# Substitutions in a minibinder against a Rotaria carboxylesterase domain protein

The target is a carboxylesterase type B domain-containing protein from Rotaria.

Target sequence, possibly a single domain: MYSSASFPLKPLITGTMAEEGLAYVHGVLNTPLSYPAYLLVGPILFGTKFPAILLRFPQSPFTADMRPFLVKLVTQWVFACPTRFLARNTAAYSYVFGYPLRTMGLTDAGDCEAHACHGYELPFLFQAFWSYFDNNDQYISKTMATYWTNFAKSGNPNNPVKVPLTWPKLTSKSDKYLYFQNPVQIITNYLKDECDFWDSIGY

Starting binder sequence: MKEYKRKDDDSIILVAIRGDDMYILPAEYLKDEKKFYIYVVSTDNDLTLKEYTVKDKEELDKFIDDFIEEVR

Predicted structure:
Amino acid sequence: MYSSASFPLKPLITGTMAEEGLAYVHGVLNTPLSYPAYLLVGPILFGTKFPAILLRFPQSPFTADMRPFLVKLVTQWVFACPTRFLARNTAAYSYVFGYPLRTMGLTDAGDCEAHACHGYELPFLFQAFWSYFDNNDQYISKTMATYWTNFAKSGNPNNPVKVPLTWPKLTSKSDKYLYFQNPVQIITNYLKDECDFWDSIGY
Amino acid sequence: MKEYKRKDDDSIILVAIRGDDMYILPAEYLKDEKKFYIYVVSTDNDLTLKEYTVKDKEELDKFIDDFIEEVR
């Protein structure tokens, strides 16, 4: 787990995909997960934290497939909420990447096709599918590349090349993220209530 | 031993932790079947799940009382 004392005081970009847990959950559980099966998976995955999770995020026993909910839990616990903890302790530039990747048949994405799964920001950042991208895809890809190359040049994603929005640092007082979607937005308090819970039980 | 529970008219989640063992009892009323469904998850020895039904709130309360006594 993260320790605030061990992090450098240099500029940092950090962030998460909106659906970080999707490939992981669907890769391990490739069929719908029933509620009783979820009750068995919970203790295995979360150990002694599972009772607190069950009480905080109760779900109907009539839920036909618990995997979408489990994707949210994994996204929060493994990725989004620890990343928020790091960002608050380092005043990082923080993002959420929600724009879906359509692979156009170039790779087999499985259940991640047209989703914002773990690692699916990389084709946009490196413009790897540029000739197959539509105008919206190209906009997201160019925008991300501009922020990152600015950061590489100056330590600040907002300079020297003009960006569509000023990307602020995340602090516990402001809790602002750059949200990669069309259009690109600043969002506030992304998963705040959920992450406050995860912070309270520890990672 | 720690007990945590959440309760409303048609549902309850009872949780008990005893050392490294956990016991979880979610129960909910099924309108279509006019009875409570109860799951009991235990990590005592092996991870197990058992299912039960009871016809009404009175029987549910008795089931819960018996469960609490057994876990003590």

All structures and binding outcomes here are computer predictions, not measurements.

## Y39F

With Y39F in the binder, predicted affinity decreases sharply. The original Tyr39, on strand 4, lies against Tyr35, Pro36 and Leu39 in a target helix, while the Phe variant cannot be placed reliably. Only the hydroxyl is removed, so that group appears to matter, although the contacts don't reveal why. The starting design remains the baseline.

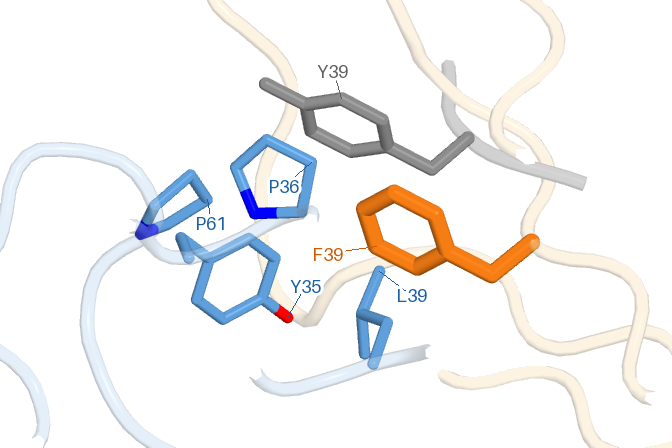
Y39F laid onto the earlier pose near target Tyr35, Pro36, Leu39 and Pro61, with the old side chain gray, the new one orange and the target blue. Throughout, dashed lines are the polar contacts of just the one model drawn; the text follows the consensus of the predictions, so the two can differ.

## K5G + Y39F + L47W + E51K

For K5G + Y39F + L47W + E51K, the predicted effect is strongly negative, and the binding mode becomes uncertain. Binder Leu47 normally reaches from a loop to target Leu40, Pro43 and Ile44, where Trp may be too bulky. Binder Lys5 and Glu51 only graze the target. Since Y39F is damaging alone, this says little about the other substitutions, and none is kept.

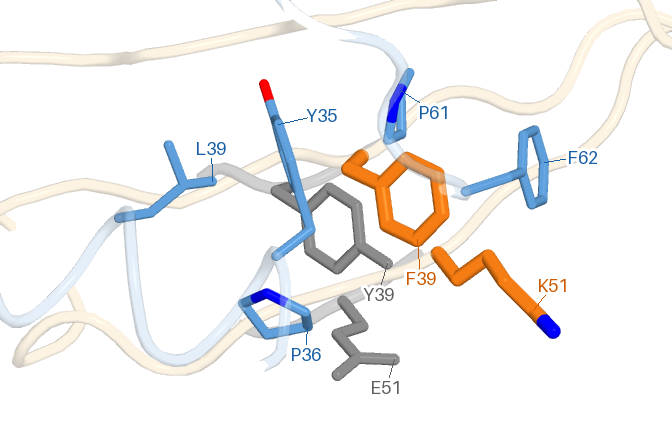
Y39F and E51K near target Tyr35, Pro36, Leu39, Pro61 and Phe62.

## I13M

I13M lowers predicted affinity and is dropped. On binder strand 2, Met meets target Leu54 and Leu55 just as Ile does. Nearby, binder Ile24 gains target Leu54, but binder Met22 loses target Pro43 and Thr48. Swapping a branched side chain for a longer, flexible one may shift how the sheet sits.

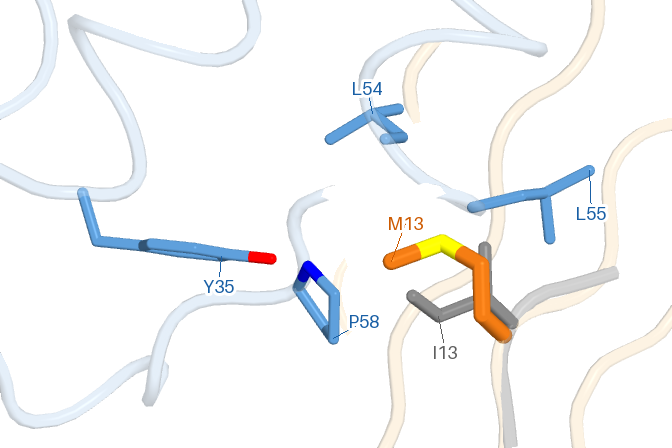
I13M beside target Tyr35, Leu54, Leu55 and Pro58.

## R6H + E28G + L49F + E51R

R6H + E28G + L49F + E51R leaves predicted binding greatly reduced, with no dependable complex, so the baseline stands. In it, binder Arg6 touches target Pro58, binder Glu28 rests on target Pro61 and Phe62, and binder Leu49 fits against target Pro36, Leu39 and Leu40. Gly removes a contacting side chain and Phe could crowd the helix, but the effects can't be separated.

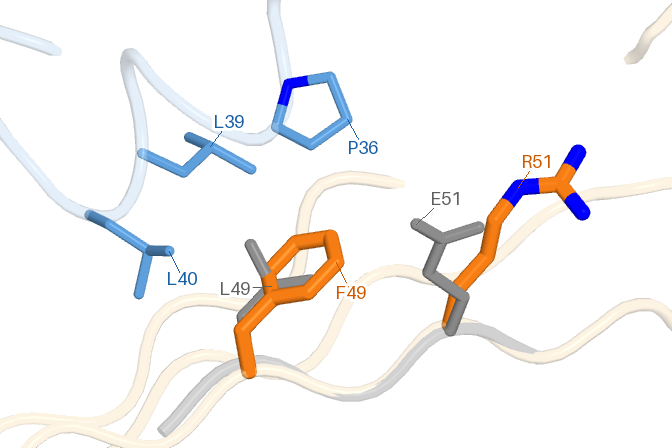
L49F and E51R with target Pro36, Leu39 and Leu40.

## R6M

R6M is predicted to be damaging and is not adopted. Arg6, on binder strand 1, leans on target Pro58, and with Met the docking is uncertain. Met keeps a long nonpolar chain but loses the charge. The contacts show no charged partner for Arg, so they don't explain the loss.

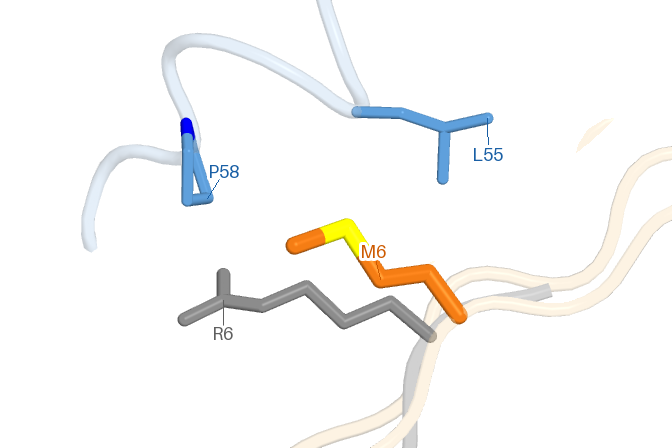
R6M next to target Leu55 and Pro58.

## P26M

With P26M, predicted affinity is much lower. Binder Pro26 sits on strand 3 against target Leu39, and the Met variant has no trustworthy placement. Both residues are nonpolar, so the likely problem is a long side chain in a space suited to a compact one. Pro stays in the baseline.

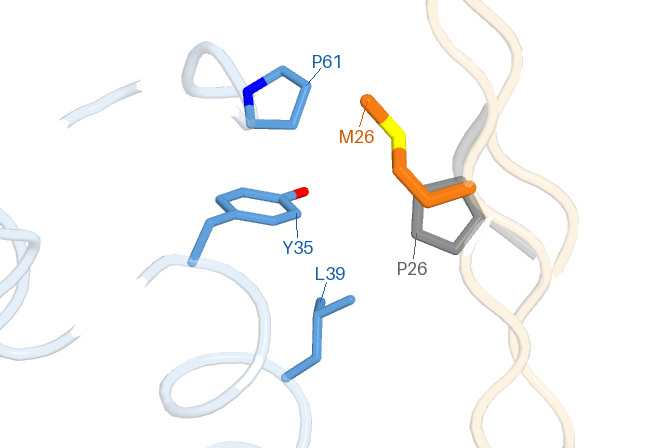
P26M facing target Tyr35, Leu39 and Pro61.

## Y4W + L30Y + L47F + L49R

Y4W + L30Y + L47F + L49R has a large negative predicted effect, leaves the pose unresolved and is discarded. Bigger aromatic side chains replace binder Tyr4 (on target Leu55), Leu30 (on target Phe62) and Leu47 (on target Leu40, Pro43 and Ile44). L49R also aims a charge at nonpolar target Pro36, Leu39 and Leu40. Crowding and charge burial are both plausible causes.

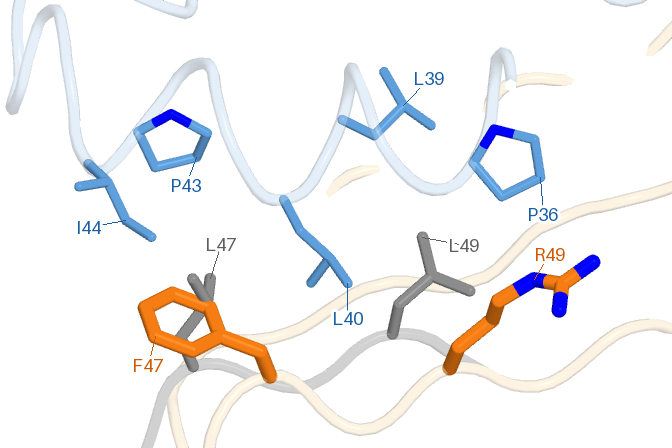
L47F and L49R against target Pro36, Leu39, Leu40, Pro43 and Ile44.

## N45G

N45G improves predicted binding and becomes the baseline. Neither Asn nor Gly at this binder loop position makes lasting contact with the target, so the gain looks indirect. Gly permits backbone angles that other residues find costly, which might ease the loop carrying binder Leu47.

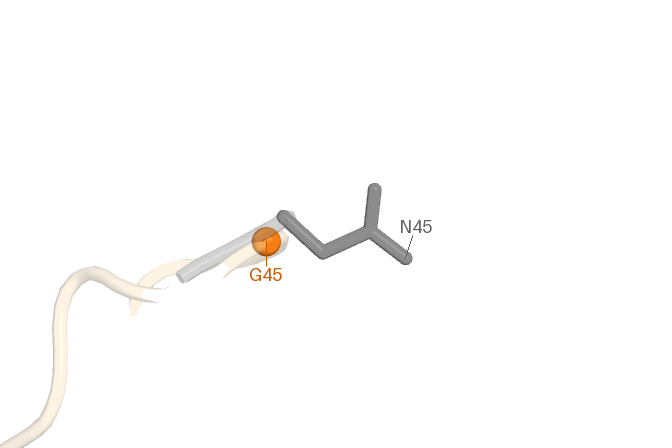
N45G, with no target residue close enough to draw.

## I13R + M22Q + E28Q + Y29I

Under I13R + M22Q + E28Q + Y29I, predicted affinity falls steeply and no convincing complex forms. In the baseline, binder Ile13 covers target Leu54, Leu55 and Pro58, and binder Met22 meets target Thr48 and Pro51. Arg and Gln make both sites more polar, probably a poor match. The other substitutions alter binder residues beside target Phe62, and the whole set is dropped.

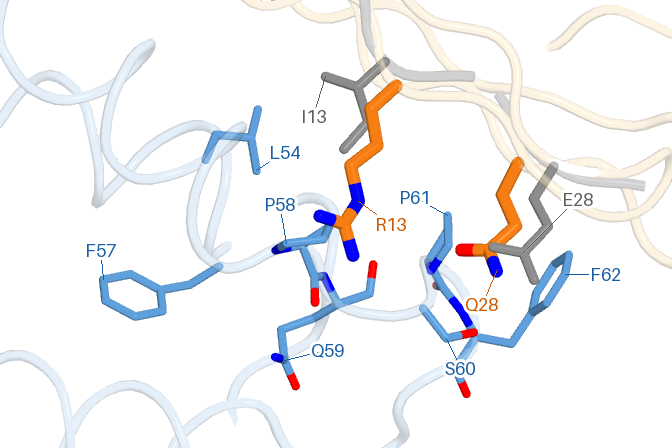
I13R and E28Q laid onto the earlier pose, with target Leu54 and the stretch from Phe57 to Phe62.

## K5F + Y29L + L30M + V41I

K5F + Y29L + L30M + V41I is predicted to be very damaging, with no reliable binding geometry. Binder Lys5 and Tyr29 hardly reach the target, whereas binder Leu30 contacts target Phe62 and binder Val41 contacts target Leu39. The longer Met or larger Ile may overfill those sites, though neither is tested alone. The baseline holds.

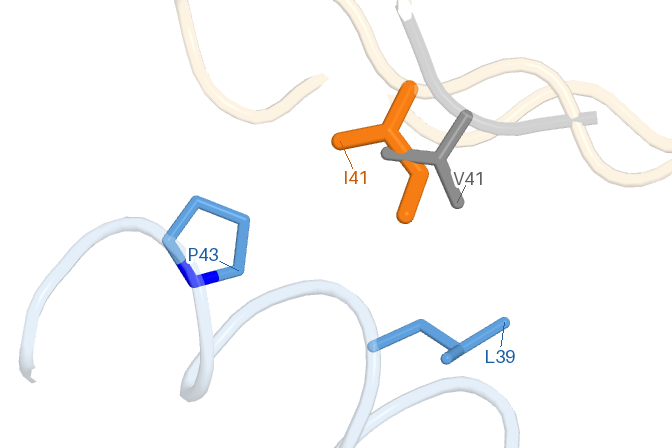
V41I near target Leu39 and Pro43.

## L30S

With L30S, predicted affinity increases, and the variant is carried forward. Ser30, on binder strand 3, touches target Phe62 just as Leu did, so the contacts don't account for the gain. A smaller side chain may let that target loop settle more comfortably, consistent with the losses in variants containing Tyr or Met here.

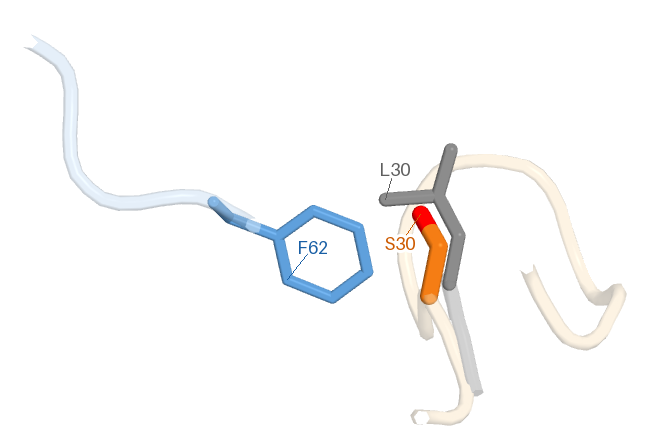
L30S beside target Phe62.

## E3K + Y4R + M22I + D44E

After E3K + Y4R + M22I + D44E, predicted binding is heavily reduced and the pose is in doubt, so nothing is kept. Binder Glu3 and Asp44 have no persistent target partners. Y4R replaces a ring on target Leu55 with a charged chain, and M22I shortens the side chain facing target Pro43, Thr48 and Pro51. No single cause can be assigned.

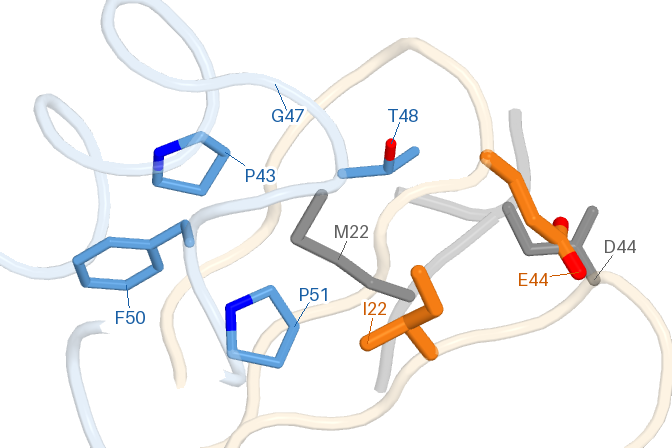
M22I and D44E laid onto the earlier pose, with target Pro43, Gly47, Thr48, Phe50 and Pro51.

## M22Q + E28D + Y39N + L49H

M22Q + E28D + Y39N + L49H gives far lower predicted affinity and no credible placement. Binder Tyr39 and Leu49 together cover target Pro36 and Leu39, and Asn and His likely offer these residues too little nonpolar surface. Gln also adds polarity opposite target Pro51, while Asp shortens the reach toward target Pro61 and Phe62. The variant is set aside.

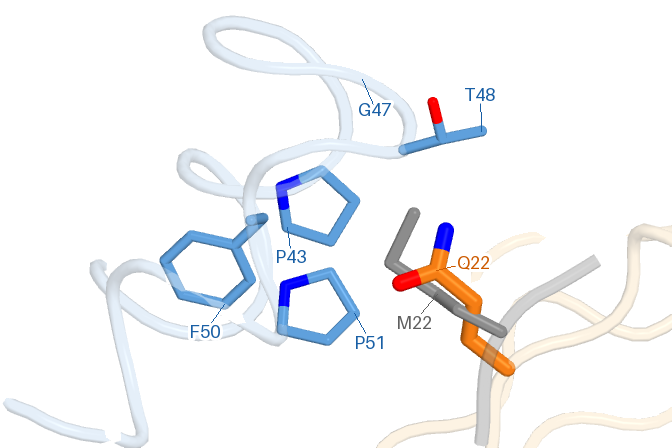
M22Q with target Pro43, Gly47, Thr48, Phe50 and Pro51.

## K7L + M22I + P26V + Y37V

K7L + M22I + P26V + Y37V is predicted to be advantageous and becomes the baseline. Binder Ile22 keeps target Thr48 and Pro51 but gives up Pro43. Binder Val26 retains target Tyr35 and Leu39, binder Val37 retains target Phe62, and position 7 stays off the interface. Elsewhere, binder Ile24 gains target Leu54 and binder Tyr39 gains target Pro61.

Val and Ile favor strands, so a better-seated sheet is a reasonable inference. The credit belongs to the group, especially as M22I also appears in a losing combination.

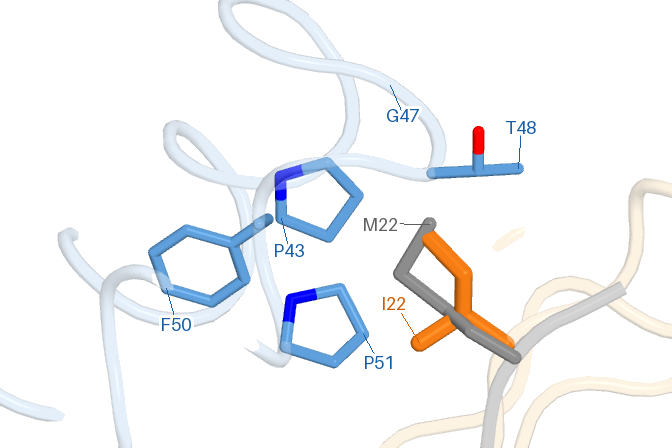
M22I among target Pro43, Gly47, Thr48, Phe50 and Pro51.

## Y4W + R6S + D10N + K57L

With Y4W + R6S + D10N + K57L, predicted binding is essentially unchanged, and the baseline stays. Binder Tyr4 now only brushes target Leu55, and none of the new side chains holds a target contact, though binder Ile17 gains target Thr48. Arg6 has already lost its contact in this baseline, which may be why replacing it is tolerated here while R6M was costly earlier.

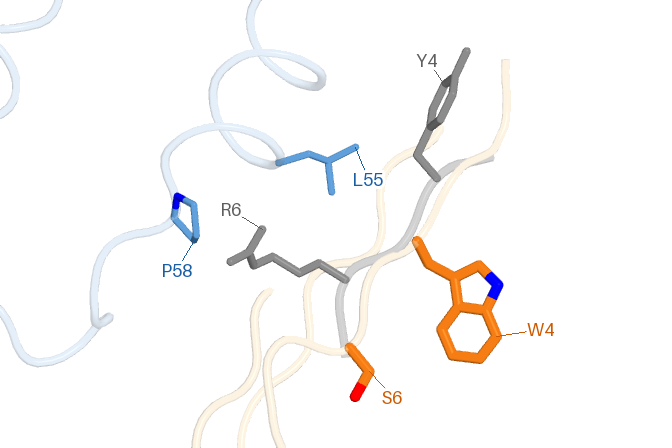
Y4W and R6S near target Leu55 and Pro58.

## K5F + G19H + I22H + Y39M

For K5F + G19H + I22H + Y39M, predicted affinity decreases markedly, and the set is dropped. Binder His22 still meets target Thr48 and Pro51, and binder Met39 keeps target Tyr35, Pro36, Leu39 and Pro61. Binder Phe5 remains marginal, and G19H loses only a faint touch on target Thr48. With partners so similar, the loss may reflect poorer chemistry: polar His for Ile, and flexible Met for the Tyr ring and hydroxyl.

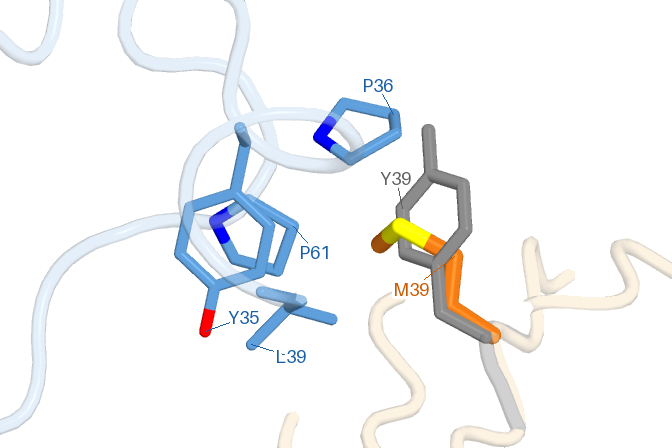
Y39M against target Tyr35, Pro36, Leu39 and Pro61.

## I22T + V26T + S30I + Y39F

The predicted effect of I22T + V26T + S30I + Y39F is strongly negative, so the baseline is retained. Binder Thr22 only skims target Pro51, and binder Thr26 only skims target Tyr35, Leu39 and Leu54. Binder Ile30 keeps target Phe62, but binder Phe39 lets go of target Pro61. Binder Ile17 and Val37 also lose target Pro51 and Phe62, respectively. Polar Thr may loosen the packing, though Y39F alone was already damaging.

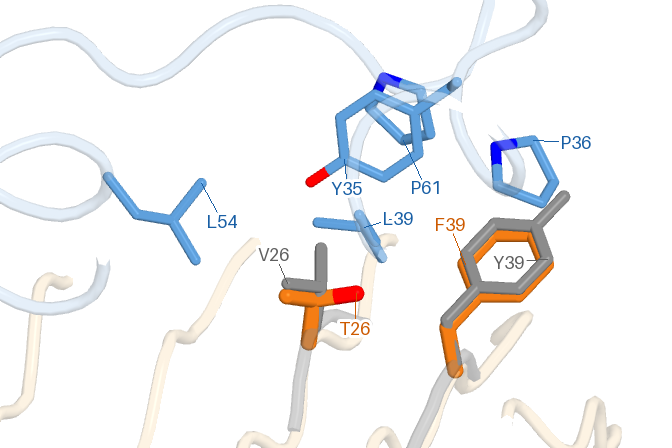
Y39F and V26T with target Tyr35, Pro36, Leu39, Leu54 and Pro61.

## K5Y

K5Y is predicted to be tolerated, with no clear change in binding, and is not adopted. Binder Tyr5 rests properly on target Leu55, which Lys only grazed. Binder Ile13 and Val15 already cover that leucine, so further contact there may add little.

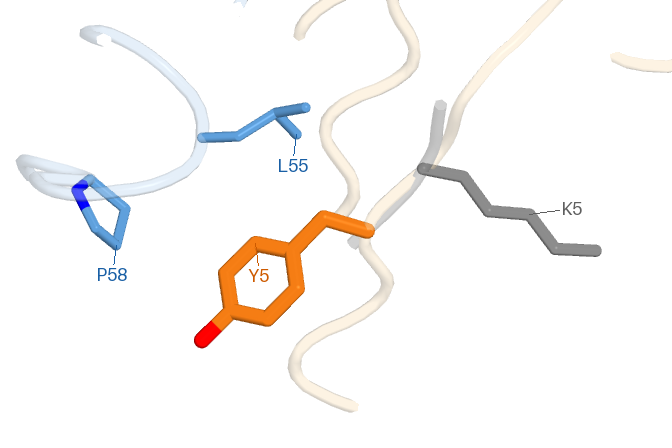
K5Y beside target Leu55 and Pro58.

## What the predictions favor against this target

The best design carries K7L + M22I + P26V + L30S + Y37V + N45G. Its predicted binding is much improved over the start, and its interface is modelled with confidence.

Final binder sequence: MKEYKRLDDDSIILVAIRGDDIYILVAEYSKDEKKFVIYVVSTDGDLTLKEYTVKDKEELDKFIDDFIEEVR

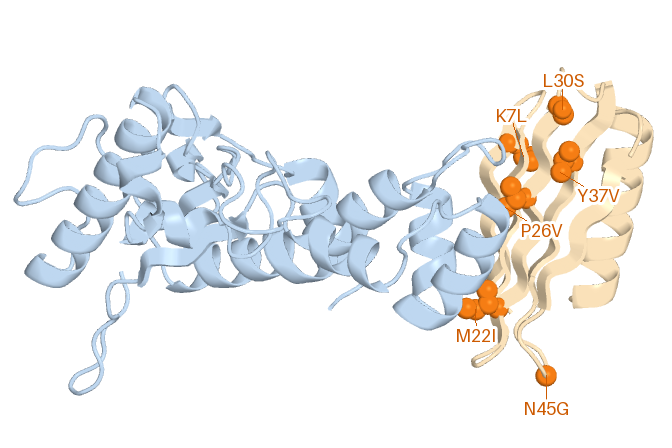
The final complex, with the target pale blue, the binder pale orange and side chains that differ from the start as orange spheres.

The predictions favor a sheet of mostly compact, nonpolar side chains laid across the target's hydrophobic helices. Binder Ile13, Val15, Ile17, Ile22 and Ile24 cover the patch around target Phe50, Pro51, Leu54 and Leu55. Binder Val26, Val41, Leu47 and Leu49 cover the helix from target Tyr35 to Ile44. Binder position 39 appears to need Tyr, hydroxyl included, since every variant replacing it fares much worse.

Around target Pro61 and Phe62, the favored design keeps binder Glu28, with small Ser30 and Val37 nearby. Away from the contacts, Gly is preferred at binder loop position 45.

The predictions argue against long Met side chains at binder positions 13 and 26. With less certainty, because the evidence comes from combinations, they also disfavor polar or charged residues at positions 13, 22, 26 and 49, and aromatic bulk at 30, 47 and 49. Extra contact from binder strand 1 brings no clear predicted benefit.